Mutating an antibody against a flax pectinesterase inhibitor domain

The target is a pectinesterase inhibitor domain-containing protein from Linum tenue: MEDLVGVSMKLTARNATRIVKRISRMLITRGAAMDPYCRHALGDCLELYADAKGELNDAAKDVFEYRDCFKANVEVSAAMDSASTCEDGFRERRYRSGHPLAVENEVFFRLTAVLLSFINMLHYN

The starting antibody Fv, numbered sequentially along each chain: VH: QVQLQQSGAELMKPGASVKISCKATGYTSRRNTIEWVKQRPGHGLEWIGEIDTRFGIIHYNEKFKGKATFTADKSSNTAYMQLSSLTSEDSAVYYCARNDLESLSAEFYWGQGTSVTVSS VL: DIKMTQSPSSMYASLGERVTITCKASQDIEDFLNWFQQKPGKSPKTLIYRATNLMDGVPSRFSGSGSGQDYSLTISSLEYEDMGIYYCLQYNKFPYTFGSGTKLEIK

Structure prediction before any mutation:
């Protein structure tokens, strides 16, 4: 079980890193052609996924160094909320579908859900 | 409560470079976009560009590419603009402004301005 | 670049008079327009954001209106403290562009 948690954390953190890089590249290369709402929503998502990277790193320490699965669950749940909050930001700005992060949000949400499932199966003394 | 404090007036010689600072103080979000604006008498206001101080994302007005260079130090919450190869055309008051789009209110909070004078 | 045509360039008005300043954009700017006031020797101050929204602490005699390419700032009853230069700014597309300014003077 610890091996599955480790692999799942690594894949989820790599995915968050790819999303951060993708958002940064979009803002640098296409920001001038975007309306202010789209630029703002992407900027919010950049912050959310940058924070999610930190939360996943902390969760890994809590599982493997401190053996605190409850705290790790809280941290991964906060990271999962980054995908939902990013998605809601686009919907609030009238981007229901076809916005540039729809696939990324769905994939990250599913990865964090799987990771939470594996963490919840861990039992330490 | 957000305040922008700019560096003091500069008297410069042609061909030199100058670096203007803009420090944000007060209650700020972790993400700040700093706009840079030039004002010359009789020429109105011109947007130079912007920098995101957390992630370093920069957009220049094409007119100022090669003239202005933006940097930021997120640990001190300070943005910088360097003007290179100064000429008399660069004599102006330079403003920084914080663009707060977080609440969909594009509020501009302006610094006090920095006067740059390029002597002949 | 989106050109902002601001008018008038200057005006004189009497205390209590209704004042209207206009900005016309060369293309639709989707209400991404701010109005600023600048007094001599001072930094600009934001009055109106997103075309119609009054900044906190700005007197209710100020209002913004318009859509698309045509925008207006109105002062319903002019006061001495309203003297200064007024600018519009579009922030829909880079580069952001200002109107040329309107100098408001009181008779």
């Amino acid at each position: 079980m610890e091996d599955l948690v480790g692999v799942s954390m690594k894949l989820t953190a790599r995915n968050a890193t790819r999303i951060v890089k993708r958002i940064s590249r979009m803002l640098i290369t296409r920001g001038a052609a975007m309306d202010p709402y789209c630029r703002h929503a992407l900027g919010d998502c950049l912050e959310l996924y940058a924070d999610a990277k930190g939360e996943l790193n902390d969760a890994a320490k809590d599982v493997f160094e401190y053996r605190d699965c409850f705290k790790a669950n809280v941290e991964v749940s906060a990271a999962m909320d980054s995908a939902s909050t990013c998605e809601d930001g686009f919907r609030e700005r009238r981007y229901r579908s076809g916005h540039p992060l729809a696939v990324e949000n769905e994939v990250f949400f599913r990865l964090t859900a799987v990771l939470l499932s594996f963490i919840n199966m861990l039992h330490y003394n | 409560q957000v305040q922008l404090q700019q560096s003091g007036a500069e008297l410069m010689k042609p061909g030199a470079s100058v670096k203007i600072s803009c420090k944000a103080t007060g209650y700020t979000s972790r993400r700040n976009t700093i706009e840079w604006v030039k004002q010359r008498p009789g020429h109105g206001l011109e947007w130079i560009g912007e920098i995101d101080t957390r992630f370093g994302i920069i957009h220049y007005n094409e007119k100022f590419k090669g003239k202005a260079t933006f940097t930021a130090d997120k640990s001190s919450n300070t943005a910088y603009m360097q003007l290179s190869s100064l000429t008399s055309e660069d004599s102006a008051v330079y403003y920084c402004a914080r663009n707060d789009l977080e609440s969909l209110s594009a509020e501009f909070y302006w610094g006090q301005g920095t006067s740059v004078t390029v002597s002949s | 670049d989106i050109k902002m045509t601001q008018s008038p360039s200057s005006m004189y008005a009497s205390l209590g008079e209704r004042v209207t300043i206009t900005c016309k954009a060369s293309q639709d700017i989707e209400d991404f327009l701010n109005w600023f006031q600048q007094k001599p020797g001072k930094s600009p101050k934001t009055l109106i954001y997103r075309a119609t929204n009054l900044m906190d602490g700005v007197p209710s005699r100020f209002s913004g209106s318009g859509s698309g390419q045509d925008y207006s700032l109105t002062i319903s009853s002019l006061e001495y403290e309203d003297m200064g230069i007024y600018y519009c700014l579009q922030y829909n597309k880079f580069p952001y562009t200002f109107g040329s300014g309107t100098k408001l003077e009181i008779k």

All structures and outcomes here were computed rather than measured, with each effect judged by comparing predicted interfaces.

The first mutant was light F94M, in CDR-L3. The starting antibody could not be placed reliably on the target, so F94 had no known partners. The mutation was predicted to strengthen binding greatly, and this became the working design. M94 lay against target A32 and R39, and its backbone hydrogen-bonded to that of A32. A flexible methionine may fit this spot better than a rigid ring.

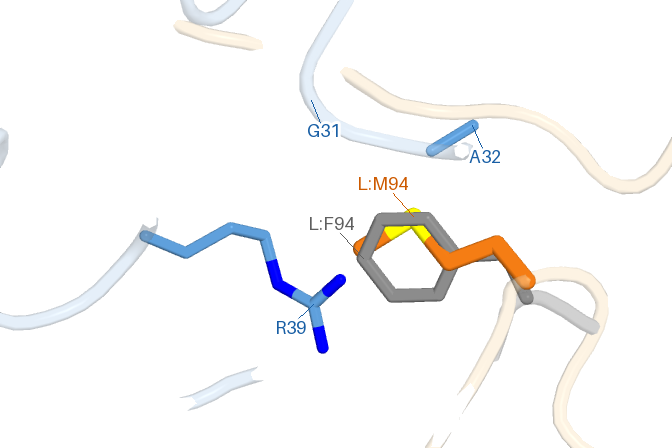
Light F94M near target G31, A32 and R39, with the old side chain gray, the new one orange and the target's residues blue. Dashes in these pictures mark polar contacts in a single prediction; the discussion ignores those that don't recur across predictions.

Next came heavy H59V with light R50S. Heavy H59 had hydrogen-bonded to the backbone of target L27, while light R50 had rested against and hydrogen-bonded to target Y37, close to the like charge of target R94. This pair underperformed badly in silico, leaving no dependable binding mode. Valine cannot make a side-chain hydrogen bond and serine has little reach, so either change could have been responsible.

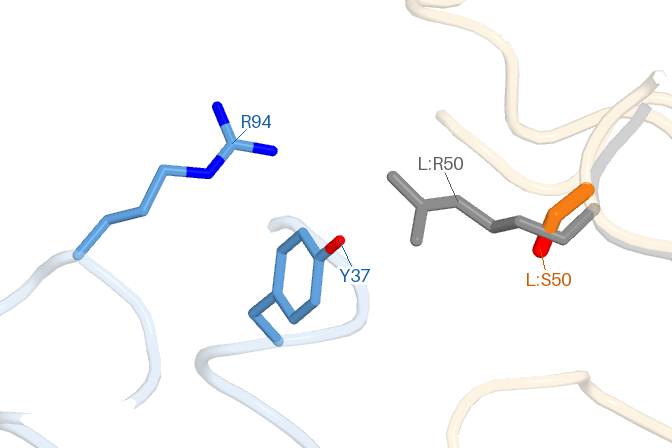
Light R50S, laid onto the earlier design's pose, with target Y37 and R94.

In heavy I57L/L101M, the isoleucine had been sitting against target L27 and I28, and the leucine had only grazed target P36 and H40. The mutant was expected to be a weaker binder. L57 kept the same partners, and M101 settled against P36 and H40, adding a hydrogen bond to H40 that involved the backbone. These contacts do not explain the loss.

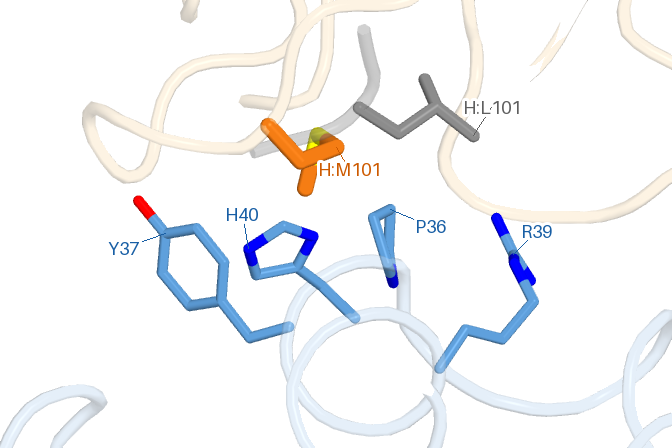
Heavy L101M beside target P36, Y37, R39 and H40.

Light R50N, on its own, replaced the arginine that touched target Y37 and lay near target R94. Predicted binding weakened sharply, and the antibody no longer had a well-defined position. With just one mutation, the loss belonged to this site. The arginine's long reach to Y37 was probably worth more than any relief from charge repulsion.

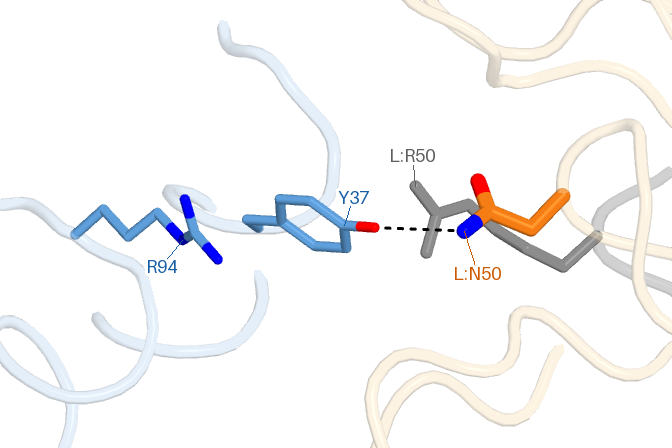
Light R50N with target Y37 and R94.

Heavy G56I/L101Q changed a glycine with no consistent target contact and the leucine that brushed target P36 and H40. It outperformed the working design in silico and took its place. I56 found no steady partner either, but Q101 hydrogen-bonded to H40 through both side-chain and backbone interactions. A polar amide plausibly suits a histidine neighbor, although I56 could have helped by shaping its loop.

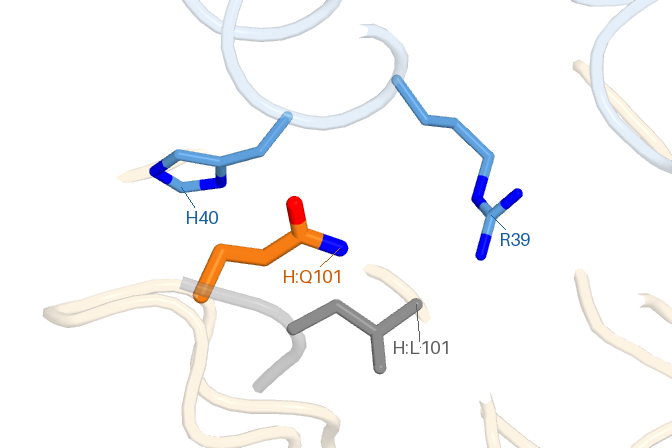
Heavy L101Q next to target R39 and H40.

Heavy R30K/R54Y altered two arginines. R30 had only skimmed target E47, whereas R54 had formed salt bridges with target E47 and D51. The result was expected to be a far weaker binder and could not be docked with confidence. Losing the positive charge at heavy 54 is a likely cause, though its effect was not separated from that of the lysine.

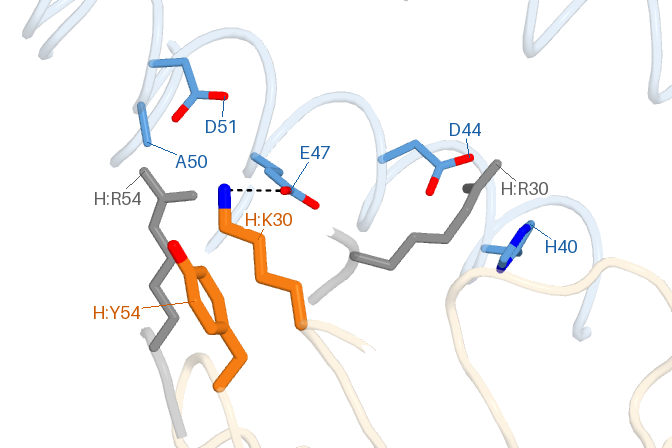
Heavy R30K/R54Y with target H40, D44, E47, A50 and D51.

Light N92F/Y96W took on two CDR-L3 residues. N92 had made glancing contact with target M34, D35, P36 and R39, and Y96 had hydrogen-bonded to R39. The pair was predicted to strengthen binding and was carried forward. F92 lay against P36, while W96 made only faint contact with R39. Elsewhere, light R50 stopped leaning on Y37 but kept its hydrogen bond, and light M94 lost its backbone bond to A32. Aromatic rings pair well with proline, which may have offset these losses, but neither mutation was tested alone.

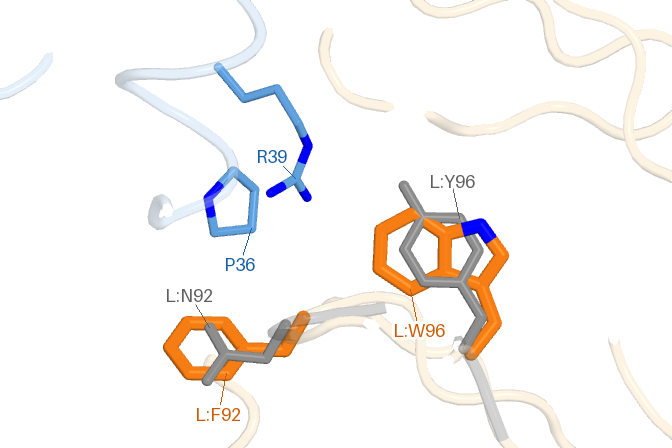
Light N92F/Y96W beside target P36 and R39.

The following mutant combined heavy L104F, at a leucine nestled against target Y37 and H40, with light F92N, at the ring resting on target P36. It underperformed in silico. F104 kept the leucine's partners, and N92 merely brushed M34 and P36. Light M94 regained its backbone bond to A32, but heavy H59 slipped off that residue. The outcome fits a useful role for the ring at light 92, though the bulkier heavy F104 may also have hurt.

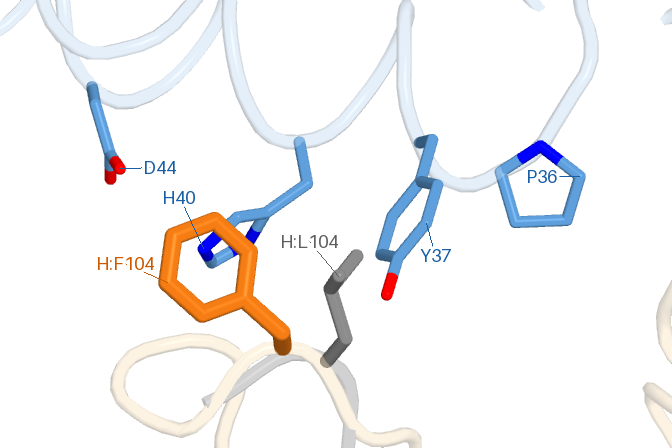
Heavy L104F among target P36, Y37, H40 and D44.

Heavy S103N was paired with light M94A. The serine had been at the fringe of target H40, and the methionine had covered target A32 and R39. Together they were predicted to weaken binding. N103 stayed just as peripheral, while A94 kept A32 but no longer reached R39. The shorter light-chain residue is the more obvious suspect.

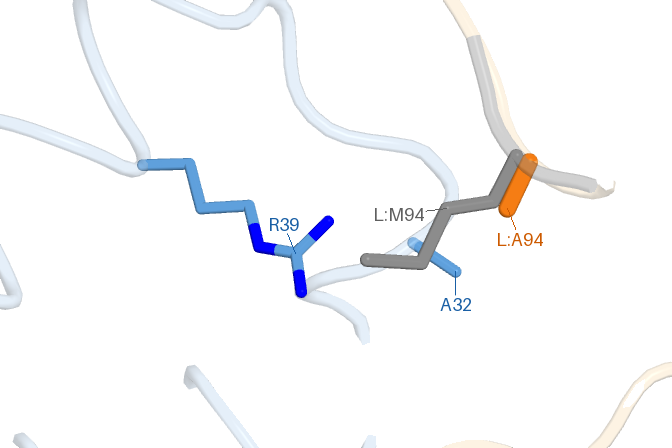
Light M94A with target A32 and R39.

Then came heavy R30K with light R50M. By now heavy R30 lay along target E47 and formed a salt bridge with it, and light R50 still hydrogen-bonded to target Y37. A weaker binder was expected from this pair. K30 switched its salt bridge to target D51, and M50 had no lasting contact. Methionine cannot supply the arginine's hydrogen bond, which may account for the loss, although the lysine's change of partner could have contributed.

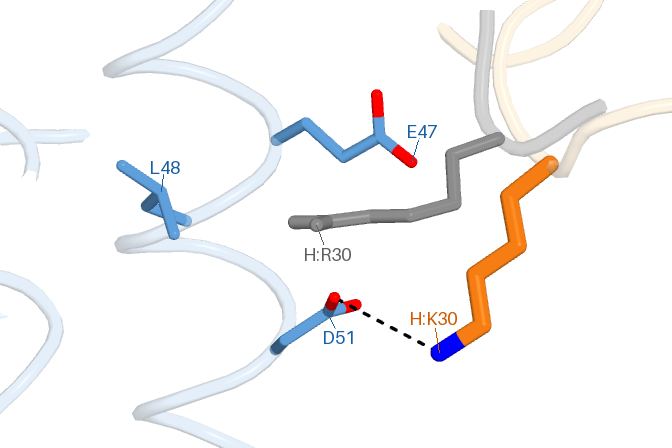
Heavy R30K near target E47, L48 and D51.

Heavy R30M/light F32K replaced the arginine paired with target E47 and a phenylalanine that lay across target P36 and Y37. The mutant underperformed by a wide margin in silico, with no trustworthy placement on the target. It removed a charge from an acidic patch and put one against a pair of rings, and either mismatch could have been costly.

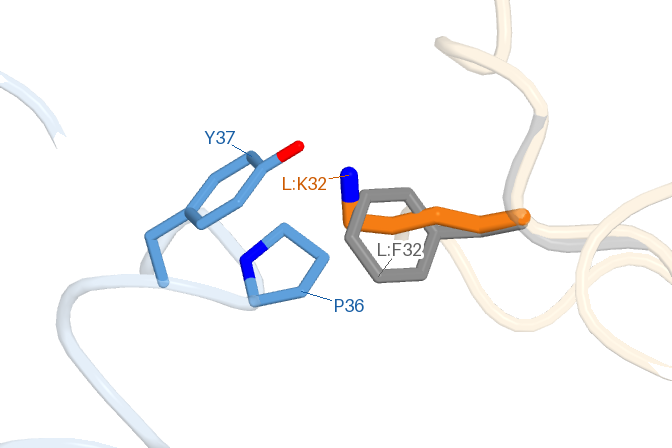
Light F32K, laid onto the earlier design's pose, with target P36 and Y37.

Heavy R54K/I57Y changed the arginine bridging target E47 and D51 and the isoleucine touching target L27 and I28. This was predicted to weaken binding greatly. K54 held E47 but not D51, Y57 kept the same hydrophobic neighbors, and heavy R31 lost a backbone hydrogen bond with E47. Arginine's broad charged tip probably spans the two acids better than lysine's, though the larger tyrosine may also have shifted the fit.

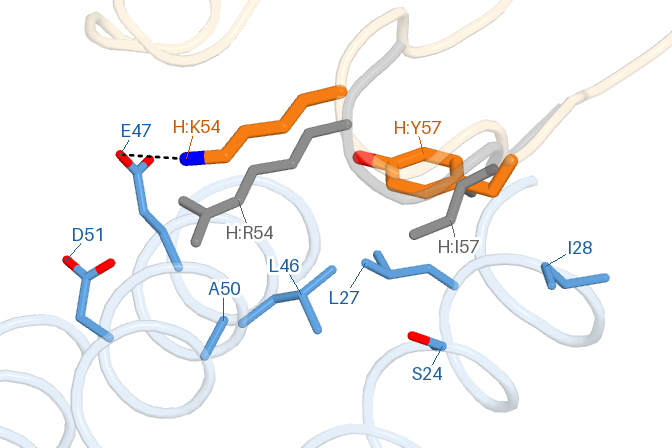
Heavy R54K/I57Y with target S24, L27, I28, L46, E47, A50 and D51.

In heavy R30Y/R54L, both original residues had formed salt bridges with target E47, and R54 had also reached target D51. The mutant was expected to be a much weaker binder, and its position on the target became uncertain. Neither replacement is charged, so the acidic patch presumably lost much of its hold on the heavy chain.

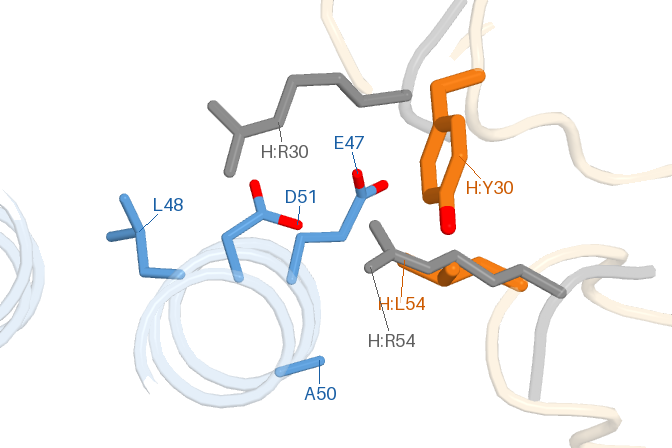
Heavy R30Y/R54L, laid onto the earlier design's pose, with target E47, L48, A50 and D51.

Light R50Y/F92W swapped the arginine hydrogen-bonded to target Y37 and the phenylalanine on target P36. In silico, it underperformed heavily. Y50 scarcely met Y37, while W92 spread over D35, P36 and Y37. The wider contact did not rescue the mutant. Losing the hydrogen bond probably hurt, in line with the other changes at light 50, and tryptophan may also have been too large.

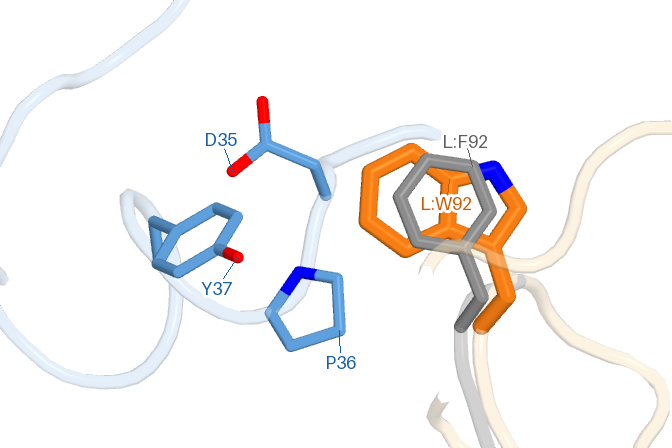
Light F92W beside target D35, P36 and Y37.

The best design overall carried heavy G56I/L101Q and light N92F/F94M/Y96W. It had a confidently modelled interface and was expected to be a far stronger binder than the start.

Its sequence was: VH: QVQLQQSGAELMKPGASVKISCKATGYTSRRNTIEWVKQRPGHGLEWIGEIDTRFIIIHYNEKFKGKATFTADKSSNTAYMQLSSLTSEDSAVYYCARNDQESLSAEFYWGQGTSVTVSS VL: DIKMTQSPSSMYASLGERVTITCKASQDIEDFLNWFQQKPGKSPKTLIYRATNLMDGVPSRFSGSGSGQDYSLTISSLEYEDMGIYYCLQYFKMPWTFGSGTKLEIK

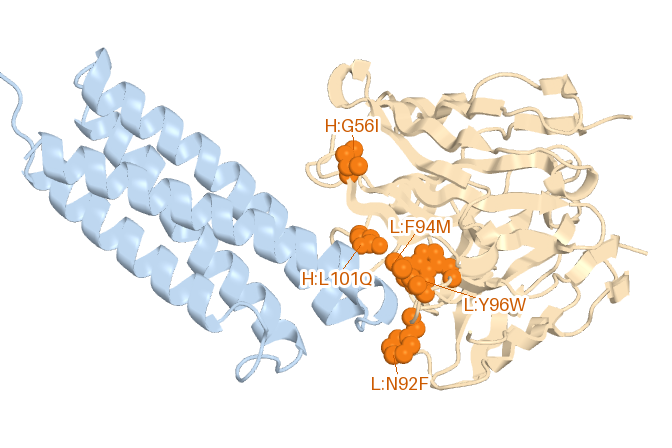
The final complex, with the target pale blue, the antibody pale orange and the side chains that differ from the start as orange spheres.

Against this largely helical site, the predictions favor arginines facing the acidic residues: heavy R30 at target E47, heavy R31 at D44, and heavy R54 across E47 and D51. Every mutant that replaced heavy R30 or R54 fared worse, even with lysine, though each carried a second mutation. Polar groups served the target's H40, reached by heavy R31 and the backbone interaction of heavy Q101, and the target's L27 backbone, reached by heavy H59. Arginine at light 50, hydrogen-bonded to target Y37, was preferred over every alternative tried.

Around these polar contacts, the predictions favor well-fitted hydrophobic side chains. Light F32 and F92 covered target P36, heavy L104 met Y37 and H40, heavy I57 met L27 and I28, and heavy F55 lay along L46, E47 and A50. The clearest single gain came from methionine at light 94, long and flexible enough to span target A32 and R39. The changes to avoid are removing the interface arginines and, more tentatively, shortening light 94, putting a charge at light 32, or adding bulk where heavy I57, heavy L104 and light F92 already fit.